# Fitting a minibinder to the helical face of a DinB-like protein

The chemical problem at this site is to cover exposed aromatic and aliphatic side chains while accommodating the charged and polar groups among them. The target is a DinB-like domain-containing protein from the Terrabacteria group, and the binder has 88 residues. All structures and effects described here were computed, not measured.

Target sequence: MPINQVFAKAFARNLWIIEAQTAGLTHQDSLVQVPGMNCLNWVLGHLADYRDQVLTMLGETPALGEEGARYQRDSDPVPGDGPGVVSLERLLAVLKEGQVRISAALSALSDEALGAEETVNDRRLTLEDRLHFAYFHDTYHTGQTELLRAVAGKTDKVI

Starting binder: GSMSFEEFLDQYEYAVFFLVRELGKANLQGIDPRLLASPDDNSPVSQVFRIFERFADSGDFSAEAMKSAFARAYDVLERNRDRFRFFQ

The predicted pose of the binder on its target:
Amino acid sequence: MPINQVFAKAFARNLWIIEAQTAGLTHQDSLVQVPGMNCLNWVLGHLADYRDQVLTMLGETPALGEEGARYQRDSDPVPGDGPGVVSLERLLAVLKEGQVRISAALSALSDEALGAEETVNDRRLTLEDRLHFAYFHDTYHTGQTELLRAVAGKTDKVI
Amino acid sequence: GSMSFEEFLDQYEYAVFFLVRELGKANLQGIDPRLLASPDDNSPVSQVFRIFERFADSGDFSAEAMKSAFARAYDVLERNRDRFRFFQ
């Protein structure tokens, strides 16, 4: 399978996991606090904000857009509802819509485009290099959803 | 033969979810997560965290460097599979 198709499948699999791990949760469940960790709302907002960077790398417009500013790297924890906090329902909808565009853009990606270089933090990286890191970031935060579901009181195995 | 990209992704997910679960357990127990990468600890957990710490500190996020780091982490986990049944 060509690598662009494998990436499309990989990001879609992570969304499938996120949807399974958030099934039956309310917005308030996404705000449950865990000492030393960000809550589920922050994690999903941060993941969605980084998926906007994936969309941008692929020549697409952001899905979360300006709402992502609340969730950027090193932003404050989400202690509850407040300015800039996005509902769980909207975060999931943004992720679903964004995934459709990610999959389409990745499926159309040429080998020449994958080899295109950009300077990132004083290093020359190809688009393929940046997609590998984006998948790591996405998978890391996808993996956090299991514990964050459990702390909301949902102990069933969904994956 | 060489590992397919699909096989690599399965091993990658396994290693990353292991990392995330161990960090979460440390946080819930009040353990400083920086101790998970301690060079004085030869446990499989510490070996995996040192691999990722070195990768993160290298500044080399190329596809080759990532594949190498995660393959090494997976090899540690696979050699110690019976001790990590938590992921099953």

In the starting model, the binder's helix 1 lay along the target helix bearing Y135, F136, T139 and Y140, while helix 4 met target H132, F133 and F136. Binder E13 and R21 formed salt bridges with target R13 and E146, respectively.

## Trial 1: position 20

Replacing V with A at position 20, in helix 1, ranked far worse than the start. The valine had rested against target Y140, G143 and Q144, whereas the alanine variant could not be placed reliably. Losing two methyl groups may have left this patch underfilled in the starting design, which remained the running best.

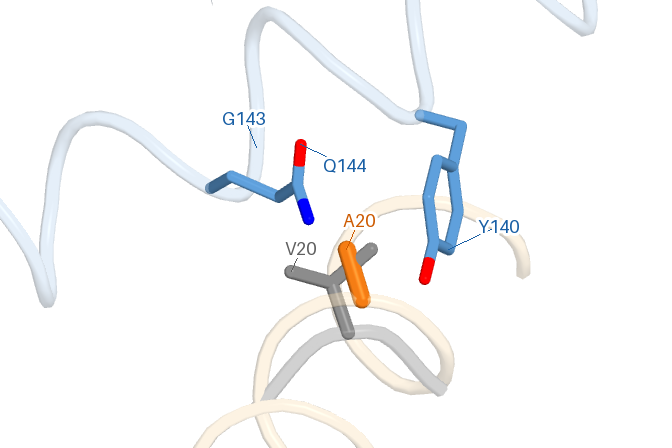
V to A at position 20 beside target Y140, G143 and Q144, with the old side chain gray, the new one orange and target residues blue. Dashes in these pictures mark polar contacts in a single prediction; only those that persist from model to model count as bonds in the text.

## Trial 2: position 23

L to H at position 23, in helix 1, was favored by the calculation. The leucine had only grazed target Y140, but histidine hydrogen-bonded to it. Giving this polar aromatic residue a partner plausibly outweighed the loss of a hydrogen bond between binder Q88 and target K157. This became the running best.

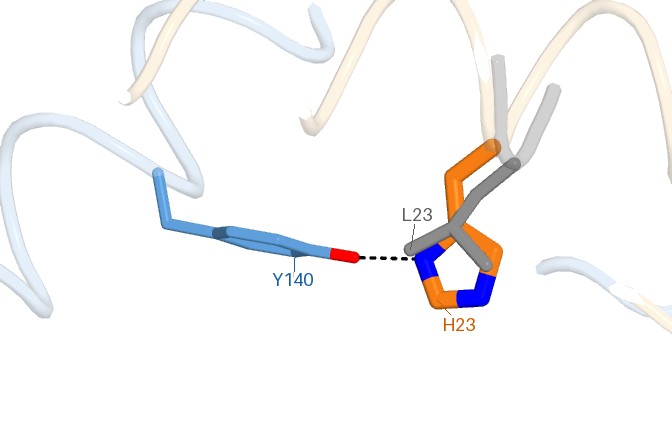
L to H at position 23, with target Y140.

## Trial 3: positions 20 and 62

V to A at position 20, together with S to T at position 62, ranked better, and both were kept. This time alanine retained the valine's contacts with target Y140, G143 and Q144. In the loop before helix 4, threonine packed against target D129, which serine had scarcely reached, and binder L19 gained contact with target F136. Either H23 or T62 may have made the alanine tolerable, so the reversal from trial 1 shows dependence on context without establishing a benefit from alanine.

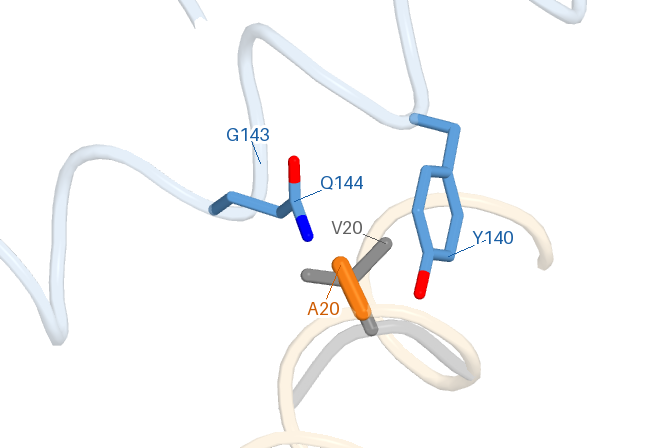
V to A at position 20, with target Y140, G143 and Q144.

## Trial 4: positions 12 and 66

Y to L at position 12 and M to Q at position 66 were strongly disfavored and were dropped. In helix 1, leucine kept contact with target Y135 but lost the tyrosine's packing and hydrogen bond to H132. In helix 4, glutamine hydrogen-bonded to the backbone of target H132 but gave up methionine's contacts with F133 and F136. Binder D60 also lost its salt bridge to target R123. An amide probably suited those phenyl rings poorly, although neither replacement was isolated.

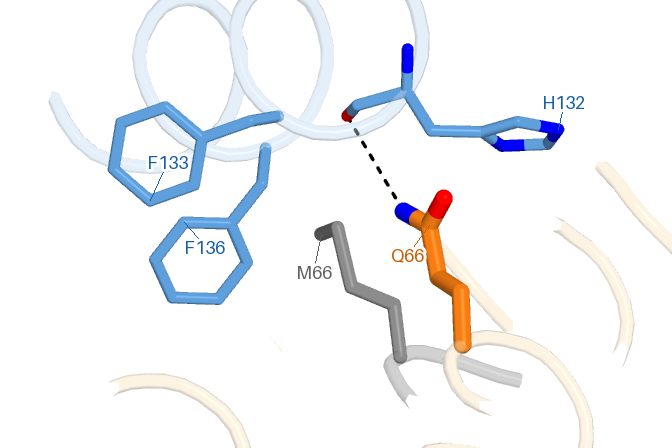
M to Q at position 66, with target H132, F133 and F136.

## Trial 5: positions 13 and 63

Predicted affinity decreased with E to R at position 13 and A to V at position 63, and neither was kept. The first exchanged helix 1's salt bridge to target R13 for two positive charges close together, a likely penalty. In helix 4, valine preserved the backbone hydrogen bond to target D129 and the contact with H132, and also reached E128. Binder M66 lost contact with target F136.

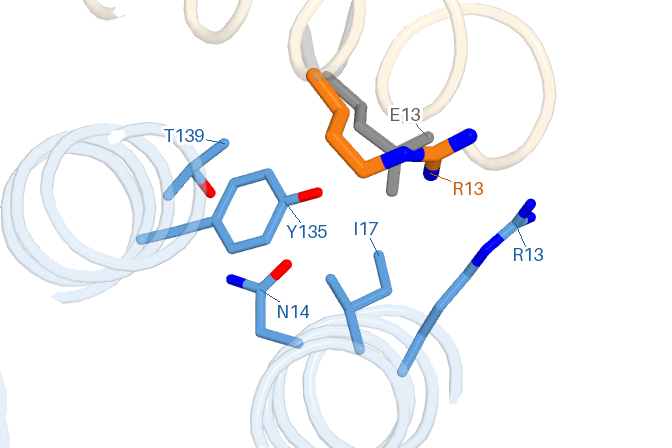
E to R at position 13, with target R13, N14, I17, Y135 and T139.

## Trial 6: position 63

On its own, A to V at position 63 also ranked worse than the running best, so the previous decline could not be assigned simply to charge. Valine packed against target E128, D129 and H132, but binder T62 lost its packing on D129 and M66 again lost F136. In this background, the branched side chain may have disturbed its neighbors' fit. Alanine stayed.

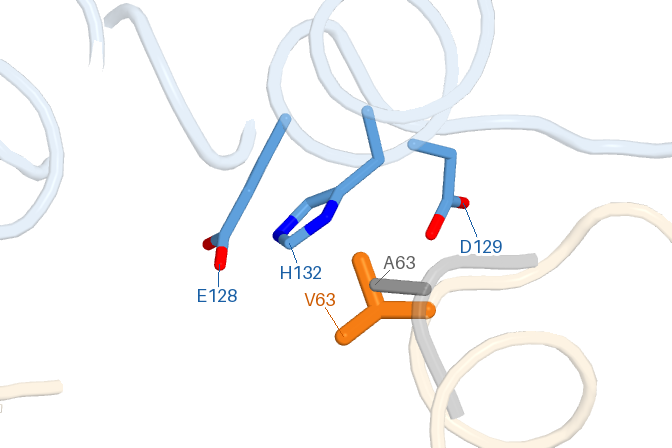
A to V at position 63, with target E128, D129 and H132.

## Trial 7: position 66

The calculation disfavored M to I at position 66. Isoleucine maintained contact with target H132 and F133 but, like glutamine earlier, missed F136. Hydrophobicity alone was apparently insufficient, and methionine's flexible, unbranched chain may have fitted these rings better. Methionine was retained.

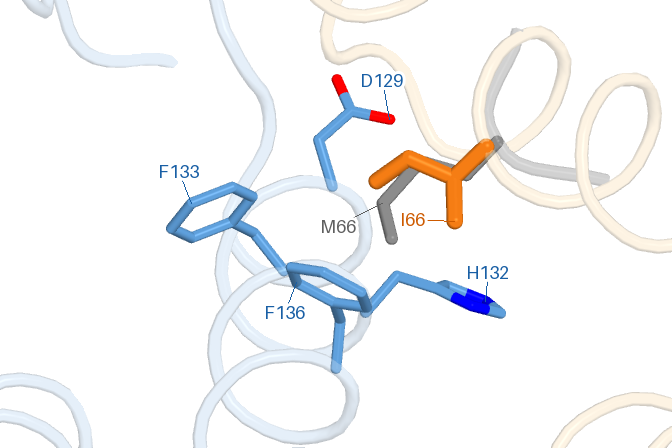
M to I at position 66, with target D129, H132, F133 and F136.

## Trial 8: positions 19, 20 and 67

The combination of L to I at position 19, A to Y at position 20 and K to R at position 67 ranked far worse and was discarded. No dependable binding arrangement emerged. Previously, binder L19 had covered target F136 and Y140, A20 had sat against Y140, G143 and Q144, and K67 in helix 4 had hardly met the target. Tyrosine may have been too bulky so near the target helix, but the three effects could not be separated.

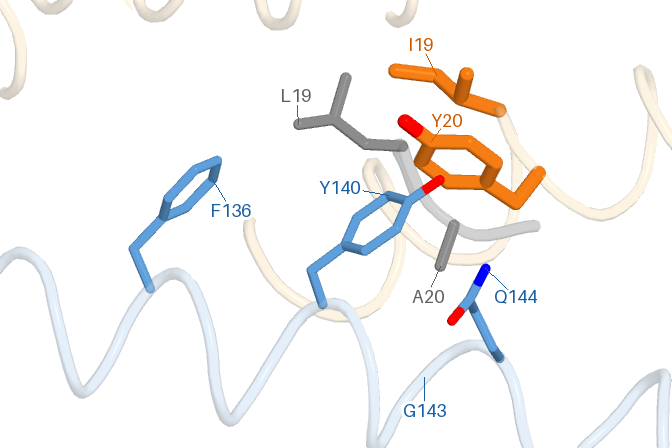
A to Y at position 20 and L to I at position 19, with the variant laid onto the earlier design's pose beside target F136, Y140, G143 and Q144.

## Trial 9: positions 9 and 28

With L to F at position 9 and L to Q at position 28, both in helix 1, predicted affinity fell. The old L9 had packed on target R13, whereas phenylalanine touched I3, V6, F7, A10, H132 and Y135. Glutamine retained contact with target L147, though an amide is a less natural partner for leucine. The contacts did not settle the cause, and both leucines stayed.

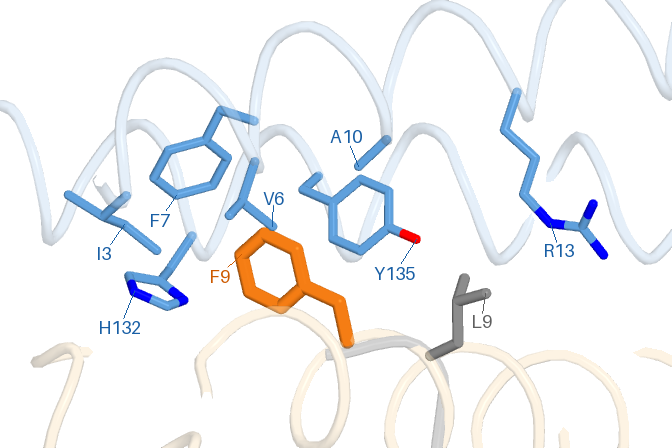
L to F at position 9, with target I3, V6, F7, A10, R13, H132 and Y135.

## Trial 10: positions 16 and 27

V to A at position 16 with N to Y at position 27 ranked better, giving a new running best. Both lie in helix 1. Alanine kept contact with target F136 and T139 while losing Y140, and tyrosine met the same target loop residues as asparagine, G36 and M37. An aromatic ring could cover methionine more effectively, but neither replacement could be credited individually.

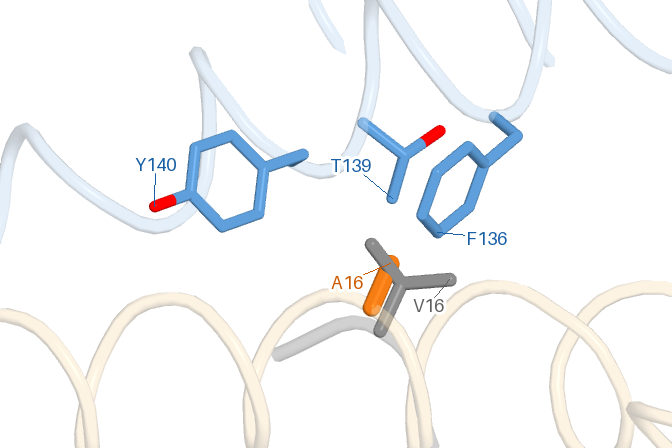
V to A at position 16, with target F136, T139 and Y140.

## Trial 11: positions 9 and 17

Predicted affinity dropped sharply for L to H at position 9 and F to L at position 17, so the running best stood. Histidine packed on target R13 as leucine had. Farther along helix 1, phenylalanine had spanned target I17, T139, T142 and G143, but its replacement reached only T139. Losing that broad ring was the likelier cause, although histidine may have contributed.

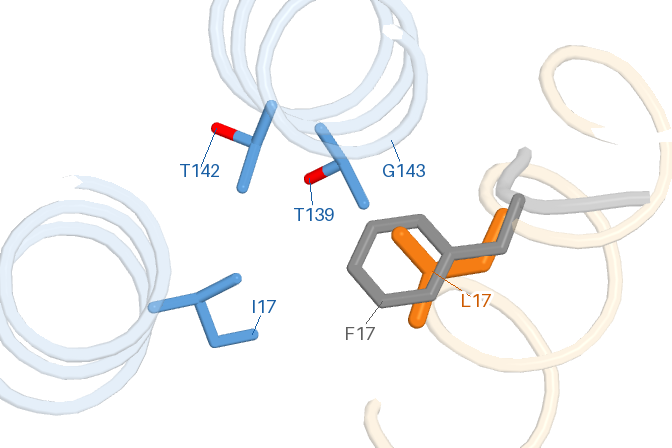
F to L at position 17, with target I17, T139, T142 and G143.

## Trial 12: position 8

F to Y at position 8, in helix 1, left the ranking essentially unchanged and was not adopted. Tyrosine kept contact with target I3, V6, F7 and Y135, lost A10, and gained packing and a hydrogen bond with H132. Binder Y12 meanwhile stopped packing on H132, so the gains and losses may have cancelled.

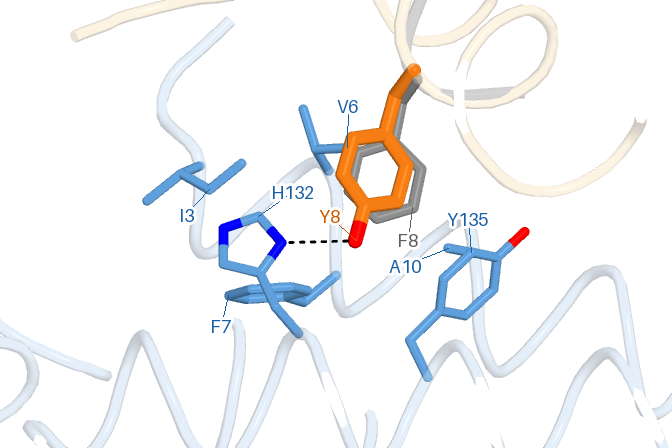
F to Y at position 8, with target I3, V6, F7, A10, H132 and Y135.

## Trial 13: position 16

The calculation was indifferent to A to L at position 16, and alanine remained. Leucine added target Y140 to the existing contacts with F136 and T139, while binder L19 lost F136. The position apparently accepted larger aliphatic side chains without rewarding them.

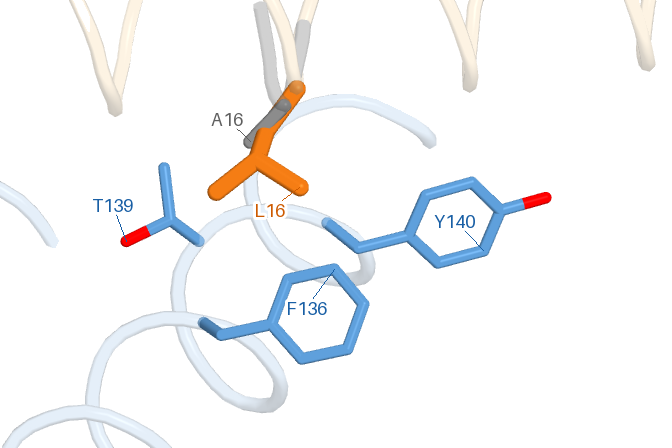
A to L at position 16, with target F136, T139 and Y140.

## Trial 14: positions 28 and 88

L to H at position 28, paired with Q to V at position 88, ranked far worse and was set aside. Leucine had packed against target V34 and L147, whereas histidine only brushed V34. At the binder's C terminus, valine lost glutamine's marginal contact with target K157. The missing nonpolar packing at position 28 seemed the more probable cause.

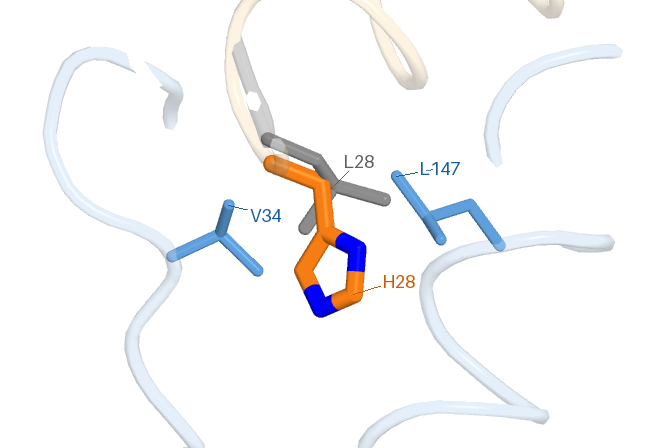
L to H at position 28, with target V34 and L147.

## Trial 15: positions 5, 12 and 63

F to N at position 5, Y to L at position 12 and A to V at position 63 were together favored, and all were kept. Early in helix 1, phenylalanine had contacted target K9 and A10. Asparagine instead packed on I3 and V6 and hydrogen-bonded to the backbone of M1, a backbone that binder E6 now bonded to as well. Leucine exchanged tyrosine's interactions with target H132 for packing on F136, keeping Y135. Valine retained H132 and the backbone hydrogen bond to D129 but lost alanine's packing on D129.

L12 and V63 had both appeared in disfavored variants. New contacts at the target's N terminus may have changed the balance, but N5 was never tested alone and the background had also changed.

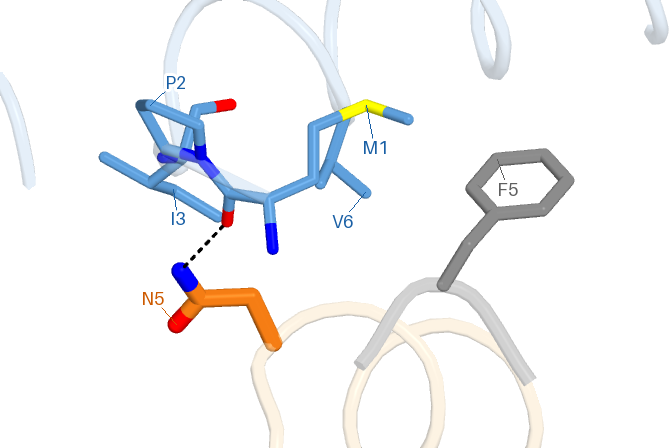
F to N at position 5, with the old binder laid onto the new pose beside target M1, P2, I3 and V6.

## The resulting design

The trial 15 design was the overall best, ranking far above the start with a confidently predicted interface. It carried N5, L12, A16, A20, H23, Y27, T62 and V63.

Final binder: GSMSNEEFLDQLEYAAFFLAREHGKAYLQGIDPRLLASPDDNSPVSQVFRIFERFADSGDFTVEAMKSAFARAYDVLERNRDRFRFFQ

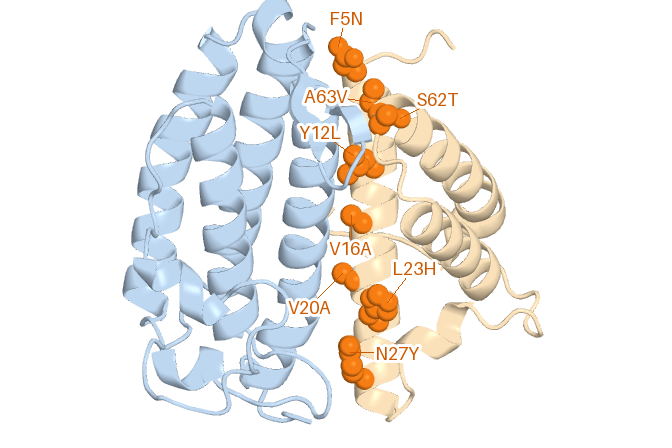
The whole final complex, with the target pale blue, the binder pale orange and side chains that differ from the start shown as orange spheres.

## What this target wants

The predictions favor a largely nonpolar helix 1 along target Y135 to L147, supported by helix 4. The best design placed a broad ring at binder position 17, leucines at 12, 19 and 28, and alanines at 16 and 20. Position 16 also tolerated leucine, while alanine at 20 depended on context. Methionine was preferred at 66, beside target H132 and F133.

Around this core, the clearest single gain was binder H23, a hydrogen-bonding partner for target Y140. Favored combinations also put polar N5 near the target's N terminus, aromatic Y27 against M37 and T62 against D129. Binder E13 and R21 complemented the charges of target R13 and E146.

The predictions argue against isoleucine at 66 and, less directly because these replacements came in combinations, against glutamine there, a positive charge at 13, a smaller side chain at 17, a bulky ring at 20 and polar residues at 28. Valine at 63 was favored only in combination, and added contacts were no guarantee of higher predicted affinity.